How does a nanobody grip a surface where greasy side chains lie right beside charged ones? The target is a UDP-N-acetylglucosamine kinase from Gammaproteobacteria, and the site is a patch of helices and loops that mixes the two. Covering nonpolar groups is generally rewarding, while covering a charge is costly unless it finds a partner. All structures and binding effects here are computed, and experiments would be needed to confirm them.

Target sequence: MITVIAGVNGAGKSSVIGSWLRDNGGEYFNPDEATQRLRKQEATMSLDEANATAWQIGFDQLSKAIDEGASYTFETTLGGNSITNKLHESIEKGRQVSLFYCGLASVDLHVQRVAARVQRGGHDIPSEKIRQRFESSIANLVTLVPACYQVLVFDNSAPLRDDKPSPVKLLHLIEGQFRQAPSPDIPEWAKPIAGAALRRVYPDS

Starting nanobody: EVQLVESGGGLVQTGDSLRLSCAASGSTYTIYLMAWFRQAPGKQRELVARVFFSGSINYADFAKVRFTISRDTAKQTVYLQMSSLRPEDTAVYYCAVLSGFKRYWGQGTQVTVSS

Predicted structure:
């Protein structure tokens, strides 16, 4: 099983999904943690070098798990082509992919959440990169929905209360069947994903 | 487990050039950086140069004019070309690599520069 914790910067994917996984004894690859670990080990490594190295470590671990038939869980924005192409390759090799996607209603909300994180000492990302990833991650997820073993989509747009998220589950797809179908009131940002899921479940409609 | 094989050290005269080689084998992960360190008698081990798999290179200040690091990715080998050698370059030179969050060290090769 390849398990993907996906969402654009500021979405809260670590706190919604990552924390739950670790509270239940699971582990996963977090690129931001890998960056911090690298800079601690290699004190003169620049942030850019550490980020590039952390990304490549995660990609290598994914590639190895696919080739060996091993389980692997990792966090990604899903905004780039390399991870998406590797996930398609995994599925073509007969591997199961479970994808947990955490999204926000708008690019502006992502930017606000990243800015708040930076105020607390978190990692900063340029707003233009967030905008690009917002569009591309949804598009990439749409291409994966037809073939994933499991897809679970959350909206985490509700304000944080005492730094705790209040995510709303928008849909749950397992083995080409809805465990929870998208409602007609699904947020605008998630409609392309819901459309892809409906086309998979009801191909003759 | 990564294994490192160093070569190219020796005794040379002031002004000579020398090329160190270090071949890495046995890694199950990408080698994310390869580096040369040196340790002179009575001194702490210090970075000479390193190259990342991205091609980015860092040099210590003492090395950036006279030394050149390079990498042959196909052979998983790092080189240190040392030019205009001085007696103060006399040290044990160590190869180091980073793979899978683990740093591996070679056994070191002696470079001795006579006046």
């Amino acid at each position: 099983m390849i398990t993907v914790i996906a969402g654009v910067n500021g979405a809260g994917k670590s706190s919604v999904i990552g924390s739950w996984l670790r509270d239940n004894g699971g582990e996963y690859f977090n690129p931001d943690e890998a960056t911090q670990r690298l800079r601690k080990q290699e004190a003169t490594m620049s942030l850019d070098e550490a980020n590039a190295t952390a990304w490549q470590i995660g990609f290598d671990q994914l590639s190895k798990a696919i080739d060996e038939g091993a389980s692997y869980t990792f966090e990604t924005t899903l905004g780039g082509n390399s991870i998406t192409n590797k996930l398609h390759e995994s599925i073509e090799k007969g591997r199961q992919v479970s994808l947990f996607y955490c999204g926000l209603a708008s690019v502006d909300l992502h930017v606000q959440r990243v800015a708040a994180r930076v105020q607390r000492g978190g990692h900063d990302i340029p707003s233009e990169k967030i905008r690009q990833r917002f569009e591309s991650s949804i598009a990439n997820l749409v291409t994966l929905v037809p073939a994933c073993y499991q897809v679970l989509v959350f909206d985490n747009s509700a304000p944080l209360r005492d730094d705790k998220p209040s995510p709303v589950k928008l849909l749950h797809l397992i083995e080409g069947q809805f465990r929870q179908a998208p409602s007609p009131d699904i947020p605008e940002w998630a409609k392309p994903i819901a459309g892809a899921a409906l086309r998979r479940v009801y191909p003759d409609s | 487990e990564v294994q490192l094989v160093e070569s190219g050290g020796g005794l040379v005269q002031t002004g000579d050039s020398l090329r160190l080689s270090c071949a890495a084998s046995g890694s199950t992960y990408t080698i994310y950086l390869m580096a040369w360190f040196r340790q002179a008698p009575g001194k702490q081990r210090e970075l000479v140069a390193r190259v990342f798999f991205s091609g980015s290179i860092n040099y210590a200040d003492f090395a950036k004019v006279r030394f050149t690091i390079s990498r042959d990715t196909a052979k998983q080998t790092v080189y240190l070309q040392m030019s205009s050698l001085r007696p103060e370059d006399t040290a044990v030179y160590y190869c180091a690599v980073l793979s899978g969050f683990k740093r591996y060290w070679g056994q070191g090769t002696q470079v001795t520069v006579s006046s």

Residues are numbered sequentially along each chain, not by an antibody scheme. Each round alters the working design, the best binder so far, and is compared with it.

Q: In the binder's CDR1, Y29 rests against target D60, Q61 and K64, while F52 in CDR2 lies on target M45 and E49. In your view, is Y29->D with F52->K a gain or a loss?

A: Seemingly a loss, and the model cannot place the binder reliably. Trading aromatic rings for charges may sacrifice packing, and the aspartate could repel target D60, but the two effects cannot be separated. Neither change is kept.

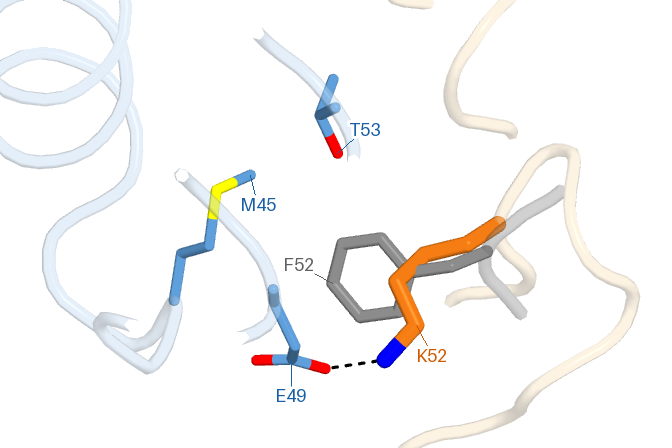
F52->K near target M45, E49 and T53, with the old side chain gray, the new one orange and the target's residues blue. Throughout, dashed lines are the polar contacts of just the one model drawn; the text follows the consensus of the predictions, so the two can differ.

Q: R103, in the binder's CDR3, forms a salt bridge with target E42. What happens to binding with R103->Y?

A: It probably deteriorates, and no trustworthy pose emerges. Tyrosine cannot supply the positive charge, which this version of the binder may depend on. R103 stays.

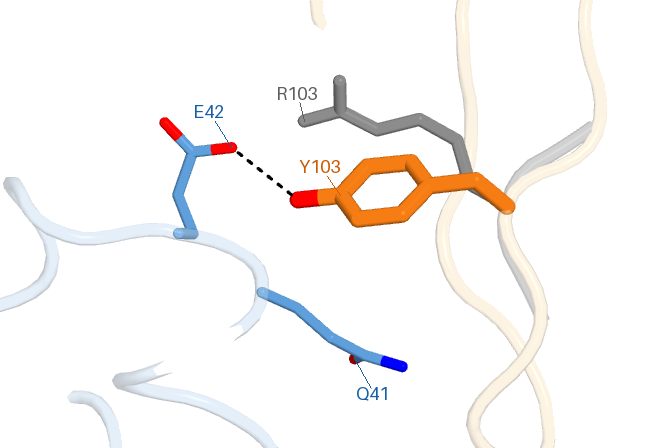
R103->Y beside target Q41 and E42.

Q: Does binding go down if the same arginine, the partner of target E42, undergoes R103->I?

A: Yes, it is predicted to go down, again without a dependable pose. Isoleucine's side chain offers a glutamate neither charge nor hydrogen bonding, a plausible reason. The starting nanobody remains the working design.

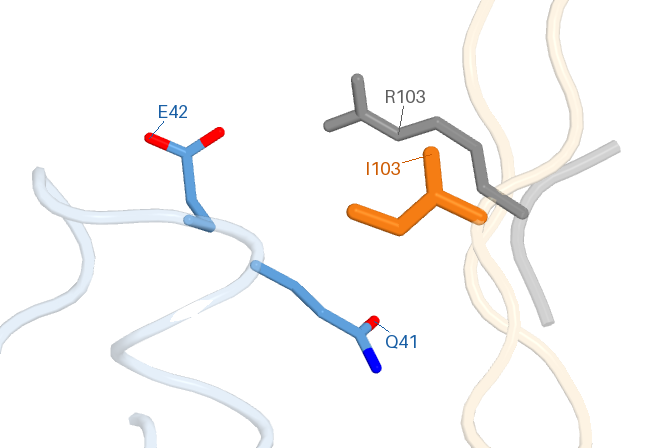
R103->I beside target Q41 and E42.

Q: In CDR3, binder F101 sits against target F29, A34, R37, L38 and I57, while K102 has no steady contact. Rate F101->L with K102->E: helps, hurts, or neutral?

A: It helps, by prediction, and both changes are kept. L101 gives up target F29 but holds the rest of that patch, and its backbone hydrogen-bonds to target Q41. E102 forms a salt bridge with target R37, which the lysine may have repelled. Elsewhere, binder R50 pairs with target E49, while binder T30 loses its hydrogen bonding to target D60. Either change, or both, could explain the gain.

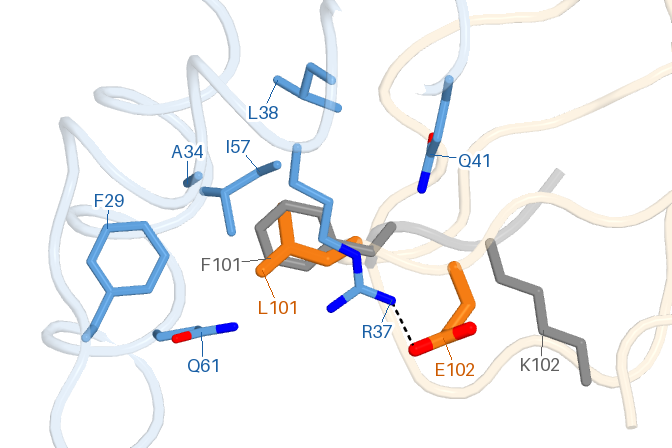
F101->L and K102->E among target F29, A34, R37, L38, Q41 and I57.

Q: Binder G100, also in CDR3, only grazes target I57. Would you call G100->F a gain or a loss?

A: Seemingly a loss, so glycine stays. The ring does settle against target I57 and Q61, so the contacts do not explain the result. Perhaps the loop needs glycine's flexibility or small size.

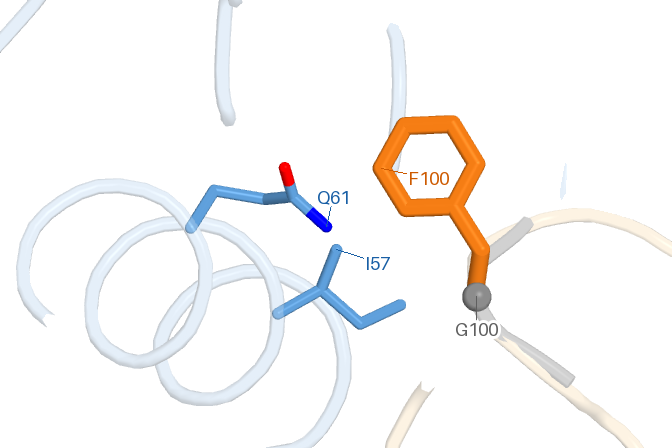
G100->F next to target I57 and Q61.

Q: Binder L101 occupies the patch around target L38 and I57. Binder R103 now lies against target Q41 and bonds to its backbone, besides pairing with E42. What happens with L101->F and R103->Y together?

A: Binding probably deteriorates, and the model finds no convincing placement. A bulkier residue at 101 and a lost charge at 103 may together unsettle CDR3, though neither can be blamed alone. Both are discarded.

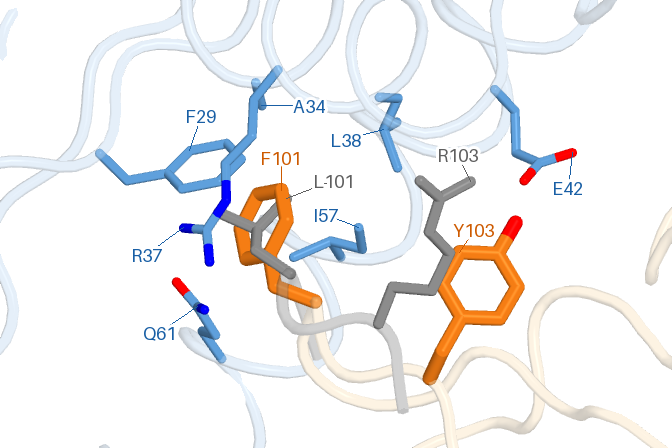
L101->F and R103->Y, with target A34, R37, L38, E42 and I57.

Q: T28, in the binder's CDR1, just brushes target K64. After T28->V, does binding go down?

A: No, predicted binding goes up instead, and V28 joins the working design. Valine swaps a hydroxyl for a methyl group and brushes K64 just as lightly, so the contacts leave this gain unexplained.

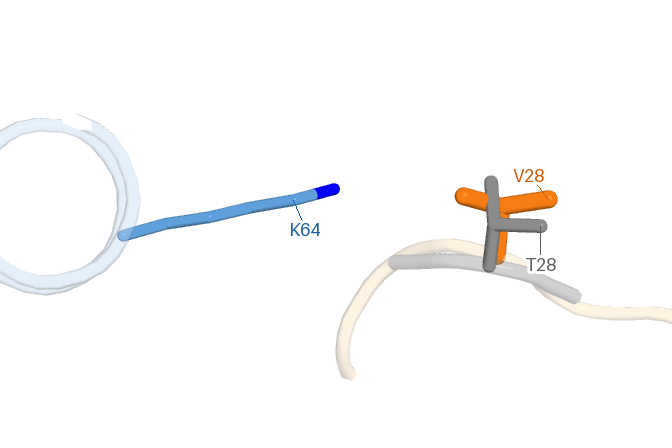
T28->V near target K64.

Q: Binder Y32 in CDR1 lies along target T53, Q56, I57 and D60, and hydrogen-bonds to D60. Binder E102 pairs with target R37. Does Y32->F with E102->D help, hurt, or do neither?

A: It hurts badly in the prediction, leaving no reliable pose, and both are dropped. The changes look conservative, but phenylalanine lacks the hydroxyl that can bond to D60, and aspartate may be too short to reach R37. Either could be responsible.

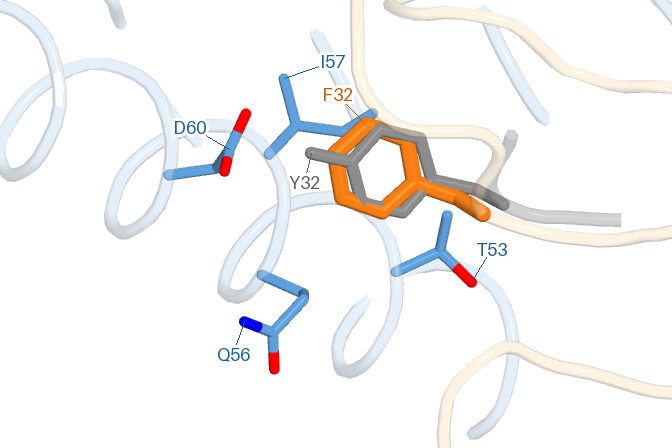
Y32->F against target T53, Q56, I57 and D60.

Q: Binder L101 touches target A34, R37, L38 and I57, with a backbone bond to Q41. Is L101->I a gain or a loss?

A: Seemingly a loss, so leucine stays. Isoleucine retains only A34 and R37. The two side chains are equally large, but isoleucine branches nearer the backbone, which suggests that this patch selects for shape as well as greasiness.

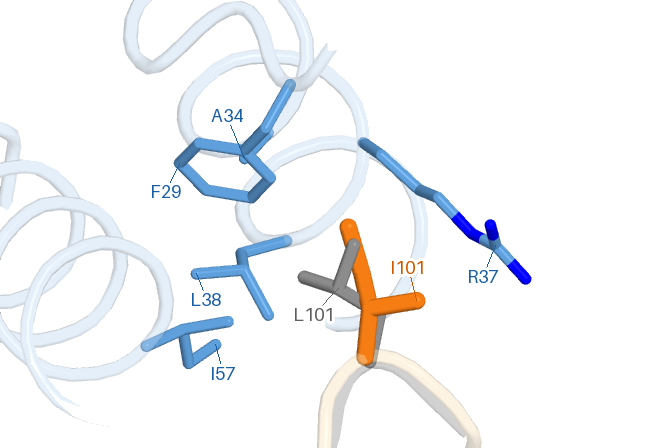
L101->I among target A34, R37, L38 and I57.

Q: Binder R103 now leans on target Q41 and E42, bonding to the backbone of the first and the charge of the second. What happens when the working design carries R103->Y?

A: Binding probably improves, and Y103 is adopted. The salt bridge goes, but tyrosine lies against both residues and makes a backbone hydrogen bond to Q41. Elsewhere, binder F52 slips off target M45.

This same change lost in both earlier attempts, each with F101 and T28 in the binder. One reading is that L101 and E102 together anchor CDR3 well enough for packing to replace charge, although V28 may also matter.

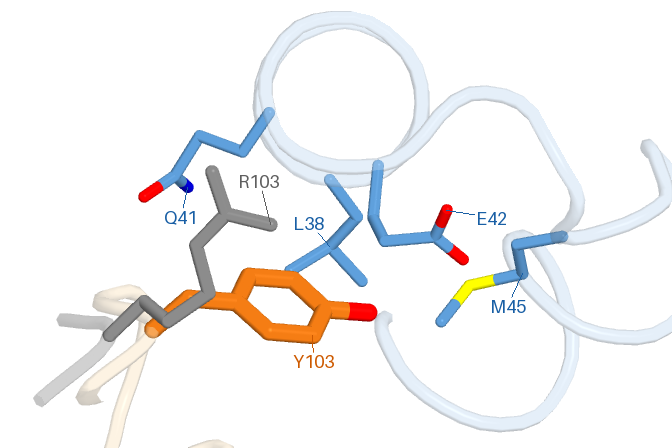
R103->Y with target L38, Q41, E42 and M45.

Q: Binder F52 now rests only on target E49. Does F52->L send binding down?

A: No, it is expected to stay about level, and F52 remains for now. Leucine covers E49 too, so the ring seems dispensable. Other shifts may cancel out: binder T30 regains a hydrogen bond to target D60, for example, while binder R50 loses its salt bridge with target E42.

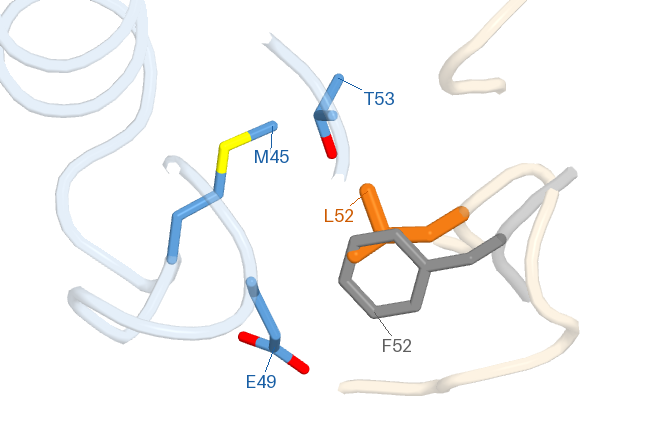
F52->L near target M45, E49 and T53.

Q: N58, in the binder's CDR2, hydrogen-bonds to target E49. How would you rate N58->K?

A: It is predicted to help, and K58 is kept. The hydrogen bond disappears and lysine only skims target T44 and E49, so direct contacts do not account for the gain. A positive charge near this acidic stretch may attract it from a distance.

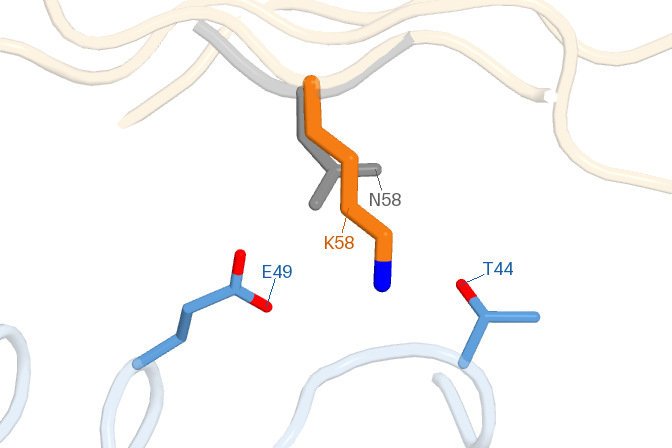
N58->K near target T44 and E49.

Q: Binder Y29 by now has no lasting contact, and binder F52 still lies on target E49. Is Y29->S with F52->L a gain or a loss?

A: Seemingly a gain, and both are carried forward. S29 makes no steady contact either, while L52 reaches target M45 as well as E49. Binder framework residue R45 takes over the salt bridge to target E42 from binder R50, and binder Y103 trades its bond to target Q41 for one to T44. F52->L alone was level before K58 arrived, so the benefit could come from S29, the pairing or the new background.

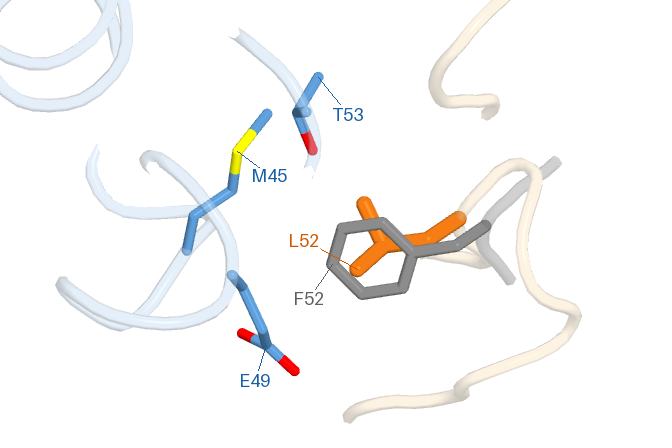
F52->L with target M45, E49 and T53.

Q: Binder Y32 still spans target T53, Q56, I57 and D60, bonding to D60, and binder S56 in CDR2 hydrogen-bonds to target E49. What happens with Y32->N and S56->T?

A: Binding probably deteriorates sharply, and neither is kept. The binder shifts position. N32 touches target I57 and Q61 and bonds to Q61 instead of D60, while T56 holds on to nothing. Asparagine is probably too small to cover the helix as tyrosine did, but the lost bond to E49 may contribute too.

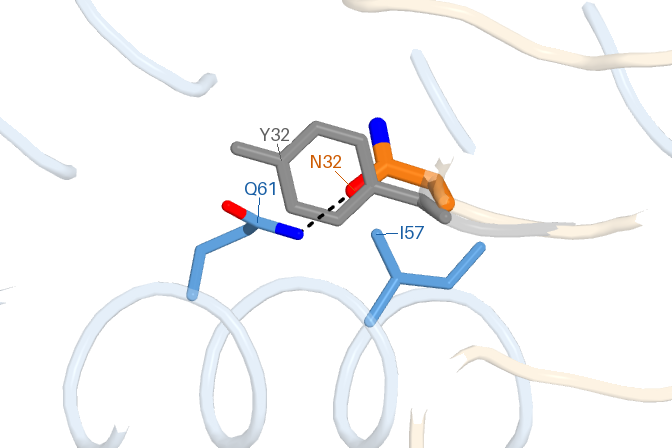
Y32->N near target I57 and Q61, with the old binder laid onto the new pose.

Q: Binder L52 lies on target M45 and E49, and binder E102 pairs with target R37. After L52->D and E102->P, does binding go down?

A: Yes, predicted binding falls a long way, and both are rejected. D52 loses steady contact, as might be expected of an acid beside methionine and glutamate. P102 merely grazes target R37 and Q41, cannot form the salt bridge and may constrain the loop. Binder Y32 also loses some packing. The blame cannot be divided between the changes.

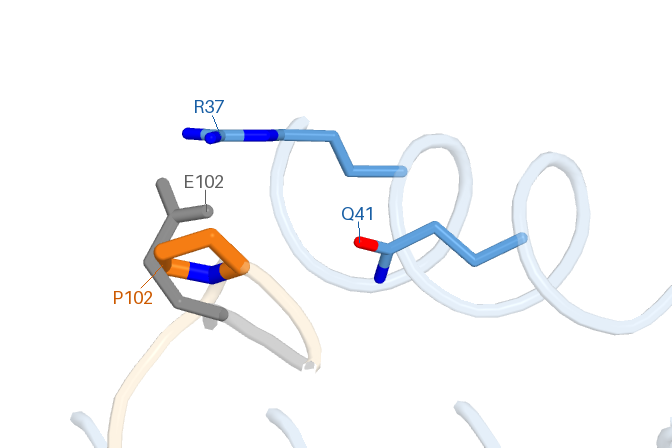
E102->P beside target R37 and Q41.

The best design overall carries T28->V, Y29->S, F52->L, N58->K, F101->L, K102->E and R103->Y. Its interface is modelled with confidence, and its predicted binding is far better than the starting nanobody's.

Final sequence: EVQLVESGGGLVQTGDSLRLSCAASGSVSTIYLMAWFRQAPGKQRELVARVLFSGSIKYADFAKVRFTISRDTAKQTVYLQMSSLRPEDTAVYYCAVLSGLEYYWGQGTQVTVSS

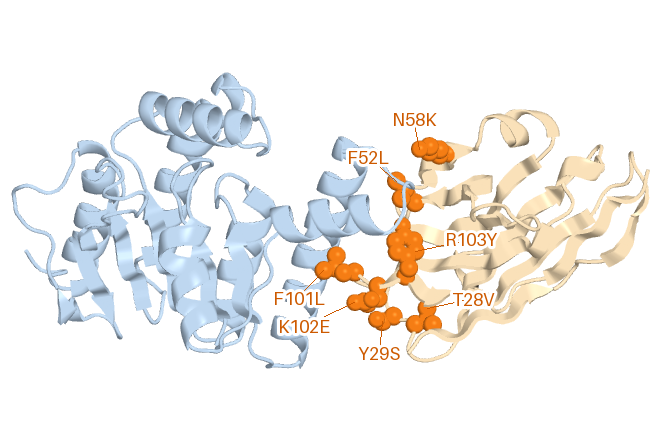
The whole final complex, with the target pale blue, the binder pale orange and side chains that differ from the start shown as orange spheres.

So what does this target want? In CDR3, the predictions favor leucine at binder position 101, fitted against target A34, R37, L38 and I57, and glutamate at 102 to meet target R37. With those in place, they favor tyrosine at 103 over target Q41 and E42.

In CDR1 they favor keeping Y32, whose ring covers the helix and whose hydroxyl can reach target D60. In CDR2 they favor a nonpolar side chain at 52 against target M45 and E49. The acidic stretch is met by polar and positive groups: binder R50 and S56 engage target E49, with K58 nearby, and binder R45 pairs with target E42.

The predictions disfavor a large ring at binder position 100, isoleucine at 101, and removing R103 from the original CDR3. Variants that put a charge at 52, replaced Y32 or replaced E102 also fared worse, though each carried a second change, so those warnings are less certain.